Side chains at the interface of a minibinder and an MqsA antitoxin

The starting design was a 92-residue minibinder, modelled against a bacterial type II antitoxin of the MqsA family.

Target sequence: MTGELENDRCYFCNGKLESKPATIPIVKNDTVVVIKNVPAQVCTQCGEAIMNSSIARNVDILLKQAYRLNSQVSVIGYAEALAHAV

Starting design: QRLLKKGLILTMRRFRDKDGNTVLEFTITSKKGEVVVIARFNEDTNILEIEHSKDGKIYKHPAAVIEQDIPNITESIISKAEKVALRVLGLN

Modelled complex:
């Protein structure tokens, strides 16, 4: 048992999850980073984009890299950026 | 308020993790002192991670990104953690 109990239901509202790419905009300290085409499950009821821990860790890596570039606005593709980060 | 009527206590702490991120951690405990839910919100990445304990084992929920333009982000996170705690305990 790996301790994984998640299924196709949103933990916040119990709505149905739909697997599709998500666009994730992050605003911090006058910096905007938009990560496109993130693998996610999007709740059809509340709209939350849900990621497994591996995807979430990759998003964290990409955001940290984007912040190091000191650009005011960054728009990056998840798969493209991740391939260059590894 | 709702958690107190159900015998649950919510606490919060703020700390820096080993990567230098600022993390808001919300913990919901039972009257017996058992941890029911831990929600960790990374203020630098806007990623929310929630885990819960059931029968002595730790279960991790898929992570979510919390959009920054939501008014009162702290209340939103607390509400999400409360909903998970009530579901785990079978109270809603």
């Amino acid at each position: 048992m790996t301790g994984e109990l998640e299924n196709d239901r949103c933990y916040f509202c119990n709505g149905k999850l739909e697997s599709k790419p998500a666009t994730i905009p992050i605003v911090k300290n006058d910096t905007v980073v938009v990560i496109k085409n993130v693998p996610a499950q999007v709740c059809t009821q509340c709209g939350e984009a849900i990621m497994n821990s591996s995807i979430a860790r990759n998003v964290d890596i990409l955001l940290k890299q984007a912040y190091r570039l000191n650009s005011q606005v960054s728009v990056i593709g998840y798969a493209e950026a991740l391939a260059h980060a590894v | 308020q709702r958690l107190l009527k159900k015998g649950l206590i919510l606490t919060m702490r703020r700390f820096r993790d080993k990567d230098g991120n600022t993390v808001l951690e919300f913990t919901i405990t039972s009257k017996k002192g058992e941890v029911v839910v831990i929600a960790r919100f990374n203020e630098d990445t806007n990623i929310l991670e929630i885990e819960h304990s059931k029968d002595g084992k730790i279960y991790k929920h898929p992570a979510a990104v919390i959009e920054q333009d939501i008014p009162n982000i702290t209340e939103s996170i607390i509400s999400k953690a409360e909903k998970v705690a009530l579901r785990v305990l079978g109270l809603n």

The binder laid two strands, nearby loops and a helix against the target's Tyr11 and Phe12, its strands around Ile26 and Met51, and its helix around Asp60. All structures and binding outcomes here were computed, not measured. Every swap was made in the binder, on the best design so far, the parent sequence.

We began with phenylalanine in place of Tyr59, which touched the target's Gly3, and threonine in place of Ala63, whose backbone hydrogen-bonded to the target's Met51. After these swaps, the binder was predicted to bind more loosely. Its placement was too uncertain to show why, and the parent stayed.

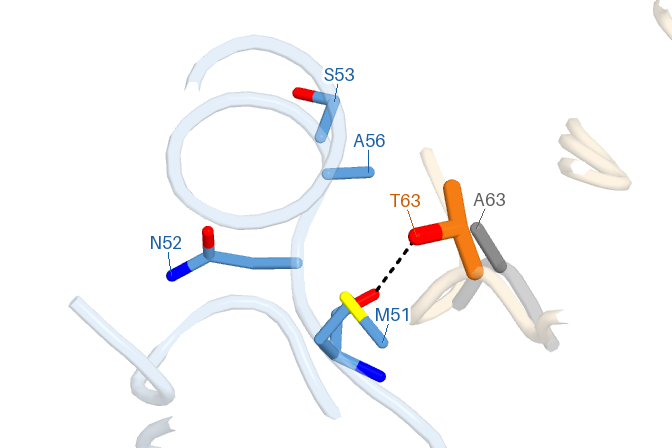
Threonine in place of Ala63 near the target's Met51 and Ala56, with the old side chain gray, the new orange and target residues blue. In every panel, a dashed line is a polar contact in that particular model; the description keeps to bonds found in a majority of the models.

Next came leucine in place of His61, a loop residue against the target's Tyr11, and isoleucine in place of Val88, which had no lasting contact. When both went in, predicted affinity rose, and this became the parent sequence. The binder shifted, both new side chains reached the target's Leu5, and the binder's Pro62 gained a backbone hydrogen bond to the target's Tyr11. Extra nonpolar surface plausibly suited this patch.

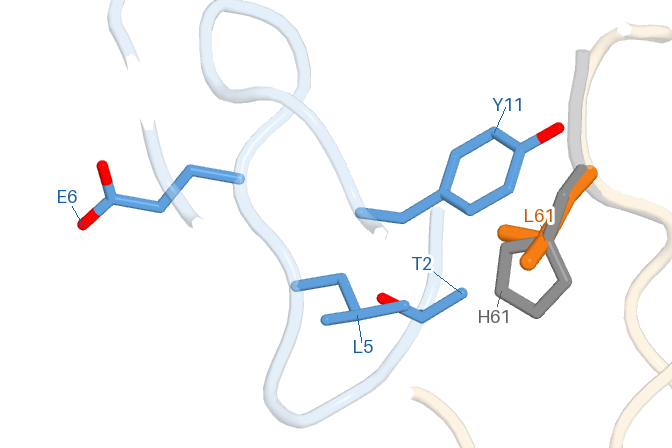
Leucine in place of His61, with the target's Leu5 and Tyr11.

Then came glycine in place of Asn21, which hydrogen-bonded to the target's Lys64. This variant's affinity was estimated to be close to the parent's, so the parent remained. The bond vanished, but the binder's Asp19 formed a salt bridge with that lysine, perhaps compensating despite nearing the target's like-charged Asp60.

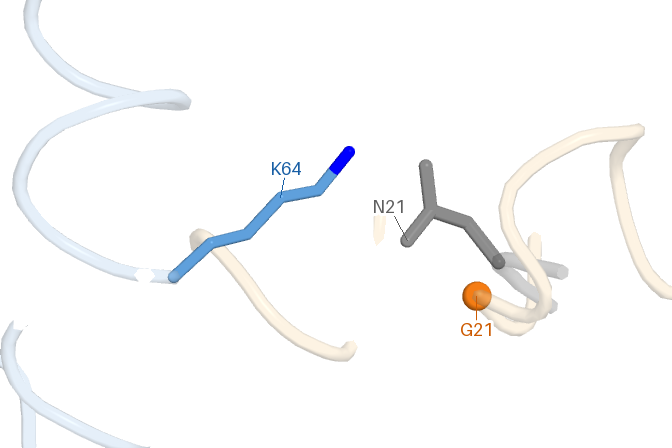
Glycine in place of Asn21, with the target's Lys64.

Another variant had glutamate in place of Asp44, salt-bridged to the target's Lys28, and leucine in place of Ile66, which grazed the target's Glu48. Versus the parent, it was predicted to bind worse and was dropped. Both swaps were conservative, yet no reliable arrangement emerged to explain the result.

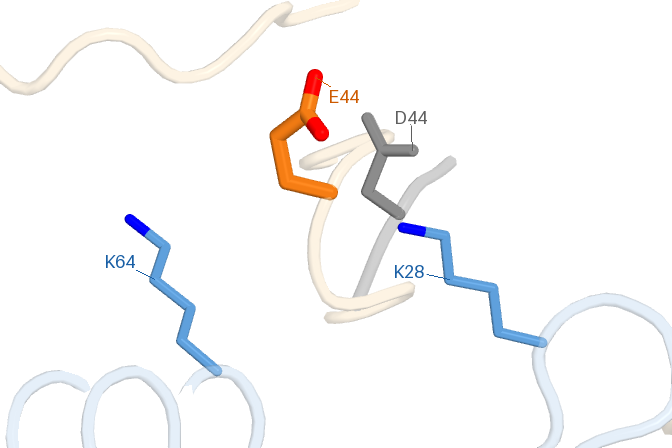
Glutamate in place of Asp44, with the target's Lys28 and Lys64.

Consider valine in place of Leu48, which rested on the target's Phe12, and isoleucine in place of Leu61, which lay against the target's Leu5 and Tyr11. Predicted affinity was lowered, and the parent stood. Branching nearer the backbone may have fitted poorly, though the binder's position was uncertain.

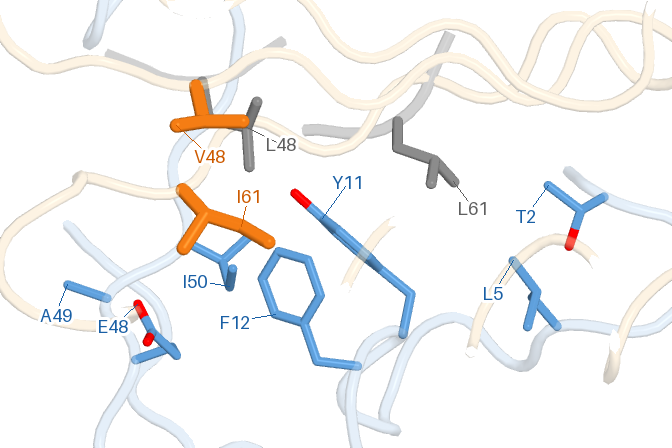
Isoleucine in place of Leu61 and valine in place of Leu48, laid onto the parent's pose, with the target's Leu5, Tyr11 and Phe12.

We then had valine in place of Thr45, against the target's Asp60 and Leu63, and alanine in place of Val84, against the target's Tyr11 and Phe12. For this pair, predicted binding was much higher, and it became the parent sequence. Val45 also reached the target's Lys64, Ala84 kept only the tyrosine, and the binder's Ile50 joined it there. Replacing a hydroxyl with a methyl may have suited the target's helix, while alanine may have made room for the rings, but their contributions could not be separated.

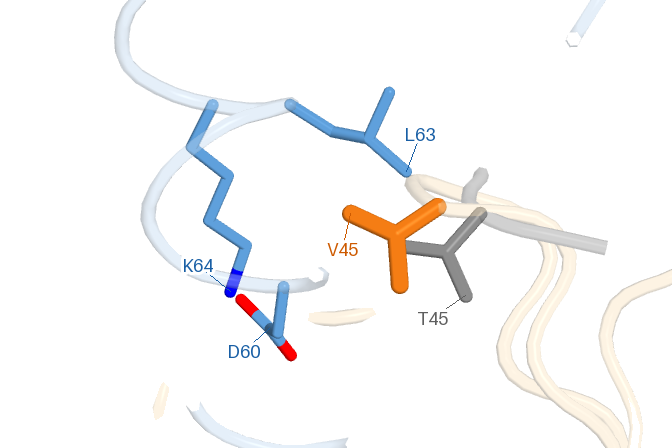
Valine in place of Thr45, with the target's Asp60, Leu63 and Lys64.

Next was phenylalanine in place of Arg87, a helix residue that touched the target's Tyr11 and hydrogen-bonded to the target's Asn14. After this swap, the binder was expected to bind far tighter, giving a new parent sequence. The ring settled against the target's Arg9, Cys10 and Tyr11. Burying a rigid, uncharged surface beside a positively charged arginine probably outweighed the lost hydrogen bond.

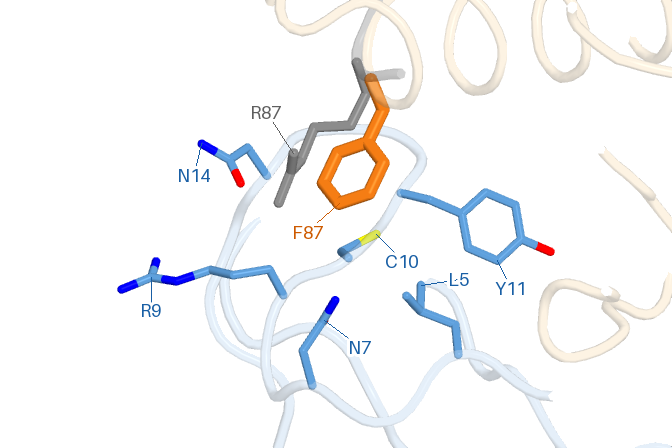
Phenylalanine in place of Arg87, with the target's Arg9, Cys10, Tyr11 and Asn14.

Then came leucine in place of Ile47, which sat on the target's Val59 and Asp60, and arginine in place of Lys60, which brushed the target's Leu5 and Ser53. With both in, predicted affinity fell sharply, and neither was kept. Leu47 met the target's Ala56 instead, and Arg60 found no regular partner. The binder moved and lost its backbone hydrogen bond to the target's Tyr11, a possible cause.

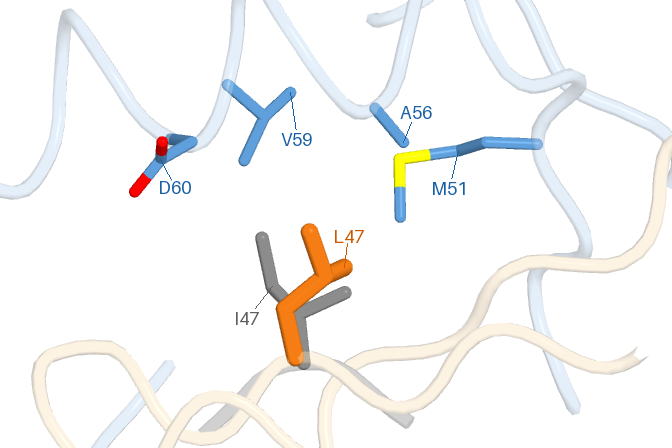
Leucine in place of Ile47, with the target's Ala56, Val59 and Asp60.

One variant had histidine in place of Ile66, a strand residue now just grazing the target's Ile26. Its affinity was estimated to be far below that of the parent, which stayed. Histidine only skimmed the target's Glu48, while the binder's Ile50 and Pro62 left the target's Tyr11. Isoleucine may have helped indirectly, by supporting the strand.

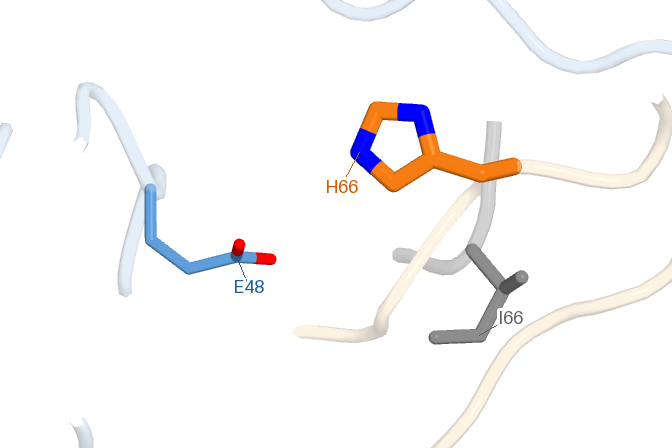
Histidine in place of Ile66, with the target's Glu48.

Next were valine in place of Ile50 and lysine in place of Leu61, both former neighbors of the target's Tyr11. Versus the parent, this variant was predicted to bind worse and was set aside. The binder shifted, with Val50 on the target's Phe12 and Lys61 against the target's Glu6. Lys61 made a backbone hydrogen bond to the tyrosine but the binder's Pro62 lost its own, and the nonpolar cover over the ring probably suffered.

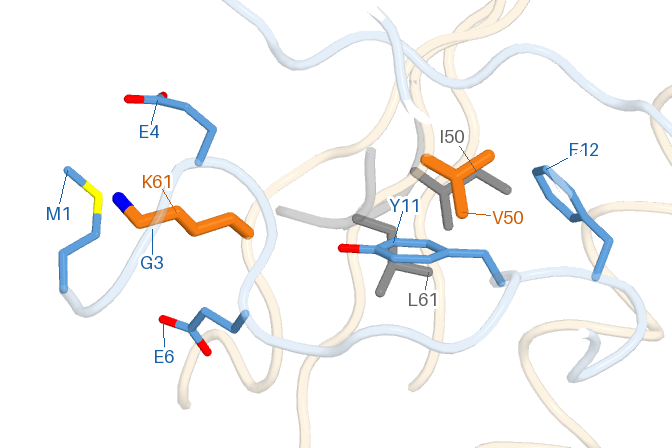
Lysine in place of Leu61 and valine in place of Ile50, with the old binder laid onto the new pose, near the target's Glu6, Tyr11 and Phe12.

Consider tyrosine in place of Glu67, which touched the target's Pro25 and paired backbones with its Val27, and methionine in place of Lys80, which lay on the target's Phe12 and salt-bridged to its Glu48. Predicted affinity was greatly lowered, and the parent stood. Methionine cannot make that salt bridge, but without a dependable model of the complex the cause stayed open.

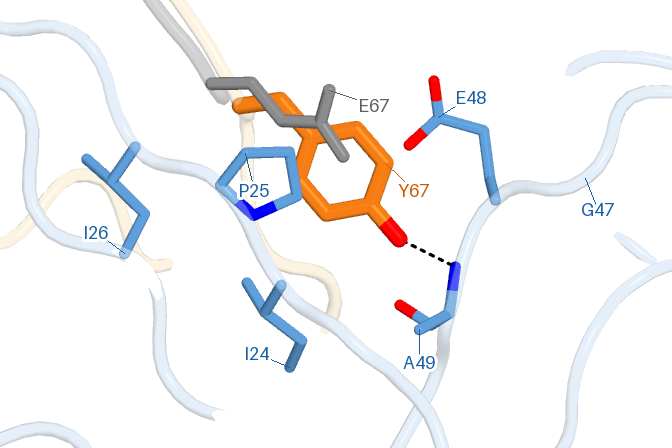
Tyrosine in place of Glu67, with the target's Ile24, Pro25 and Ile26.

We then had threonine in place of Ala63, backbone-bonded to the target's Met51, and asparagine in place of Asp69, which paired backbones with the target's Val27 and salt-bridged to its Lys28. For this pair, predicted binding was much lower, and both were dropped. The backbone bonds survived, and Thr63 added contact with the target's Met51 and Ala56, but the salt bridge went. Crowding or lost charge could have been responsible.

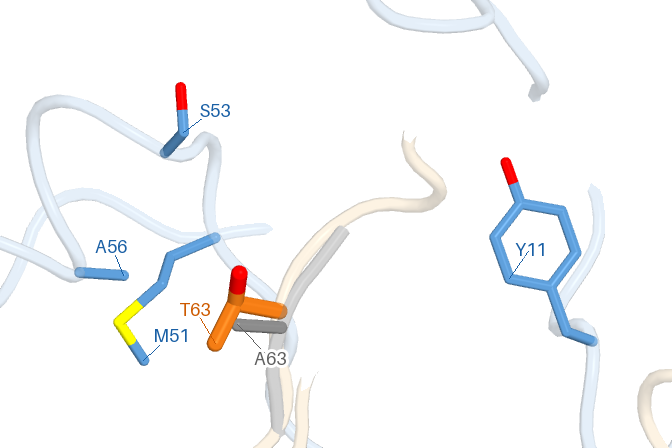
Threonine in place of Ala63, with the target's Met51 and Ala56.

Next came threonine in place of Ile47, on the target's Val59 and Asp60, and valine in place of Ile50, on the target's Tyr11. After these swaps, the binder was predicted to bind far more loosely, so the parent remained. Both removed nonpolar bulk, a plausible cost, although the binder could not be placed with confidence.

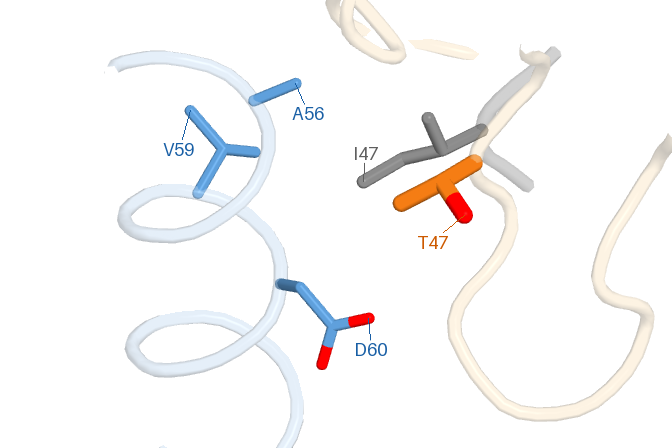
Threonine in place of Ile47, laid onto the parent's pose, with the target's Ala56, Val59 and Asp60.

Then came tyrosine in place of Lys83, which lay along the target's Phe12. When it went in, predicted affinity fell steeply, and the swap was discarded. Tyrosine touched the target's Phe12 and Cys13, but the binder's Asn21 and Val45 lost the target's Lys64, and the binder's Pro62 no longer rested on the target's Tyr11. The bulky ring may have disturbed the wider fit.

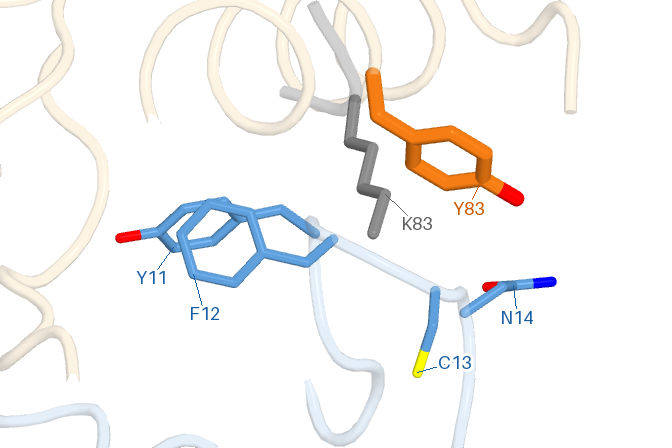
Tyrosine in place of Lys83, with the target's Phe12 and Cys13.

Another variant had isoleucine in place of Glu43, a loop residue with a backbone hydrogen bond to the target's Lys28. Its affinity was estimated to be far lower, and the parent stayed. The bond persisted, and the modest changes elsewhere explained little. Losing negative charge near a lysine was one possibility.

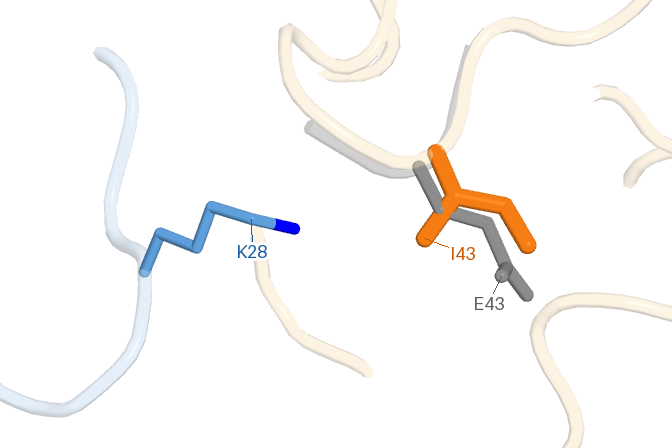
Isoleucine in place of Glu43, with the target's Lys28.

Next was methionine in place of Ala63, at the backbone pairing with the target's Met51. Versus the parent, it was predicted to bind far worse and was not kept. Methionine reached the target's Phe12, Glu48 and Ile50, but the binder shifted and the pairing broke. As the threonine variants had hinted, there seemed to be little room here.

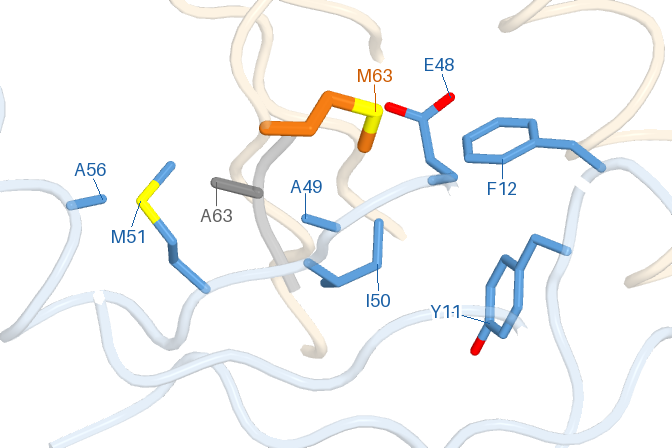
Methionine in place of Ala63, with the target's Phe12, Glu48, Ile50 and Met51.

Consider glutamine in place of Asn21, the hydrogen-bond partner of the target's Lys64. Predicted affinity was greatly lowered, and the parent stood. Glutamine kept the bond, so the contacts did not explain the drop, especially as glycine had been tolerated in an earlier parent.

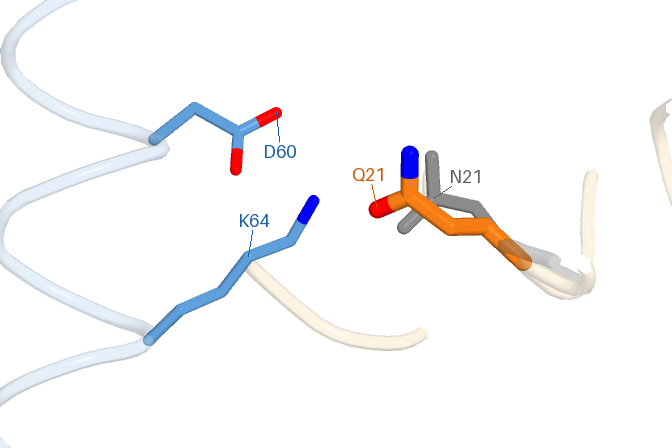
Glutamine in place of Asn21, with the target's Asp60 and Lys64.

We then had leucine in place of Ile58, which had no lasting contact, and isoleucine in place of Leu61, against the target's Tyr11. For this pair, predicted binding was much lower, and neither was kept. Leu58 skimmed the target's N-terminus and Ile61 stayed on the tyrosine, but the binder's Ile50 and Ala84 left that ring, and its Pro62 lost the hydrogen bond there. Side-chain shape may have mattered, though neither swap was tested alone.

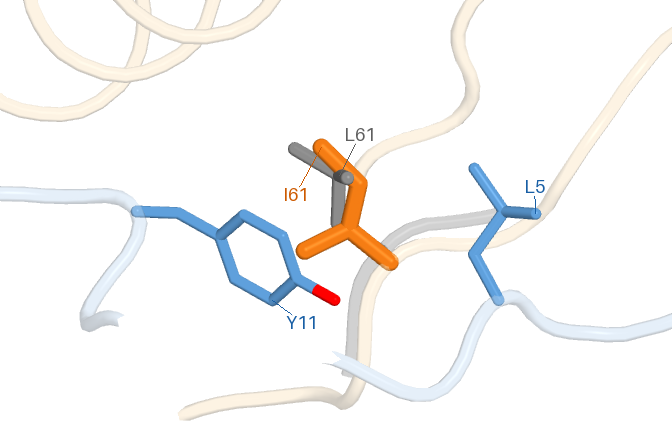
Isoleucine in place of Leu61, with the target's Leu5 and Tyr11.

The best design overall was the one that introduced Phe87, carrying forward Val45, Leu61, Ala84 and Ile88. Its interface was confidently modelled, and it was predicted to bind far better than the start.

Final design: QRLLKKGLILTMRRFRDKDGNTVLEFTITSKKGEVVVIARFNEDVNILEIEHSKDGKIYKLPAAVIEQDIPNITESIISKAEKAALFILGLN

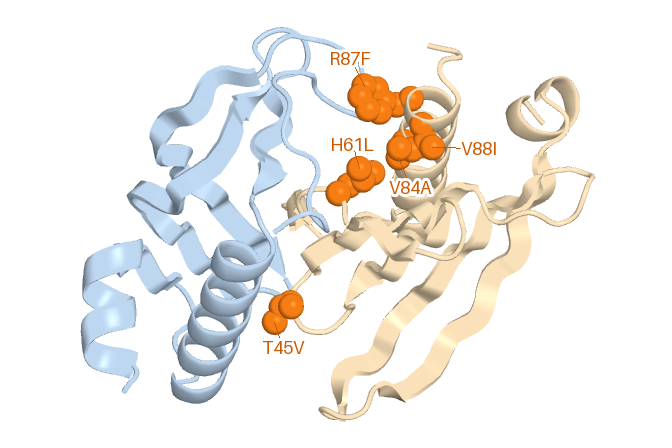
The whole final complex, with the target pale blue, the binder pale orange and side chains that differ from the start as orange spheres.

So what did this target want? The predictions favored a close nonpolar cover for its Tyr11, made from the binder's Ile50, Leu61, Pro62, small Ala84 and aromatic Phe87. On the target's helix, they favored the binder's branched, nonpolar Val45 and Ile47. The binder's backbone paired with the target's Met51 through a small Ala63, and with the target's Val27 through Glu67 and Asp69. Complementary charges completed the fit, with the binder's Asp69 at the target's Lys28 and Lys80 at the target's Glu48. Many of these preferences rested on paired swaps and remained tentative.

The predictions argued against bulk at binder positions 63 and 83, against trimming the isoleucines at 47 and 50 together, and against assuming that lightly engaged residues such as Asn21, Glu43 and Ile66 could be replaced freely. Above all, they disfavored new contacts that came at the cost of backbone pairing or the fit around the target's Tyr11.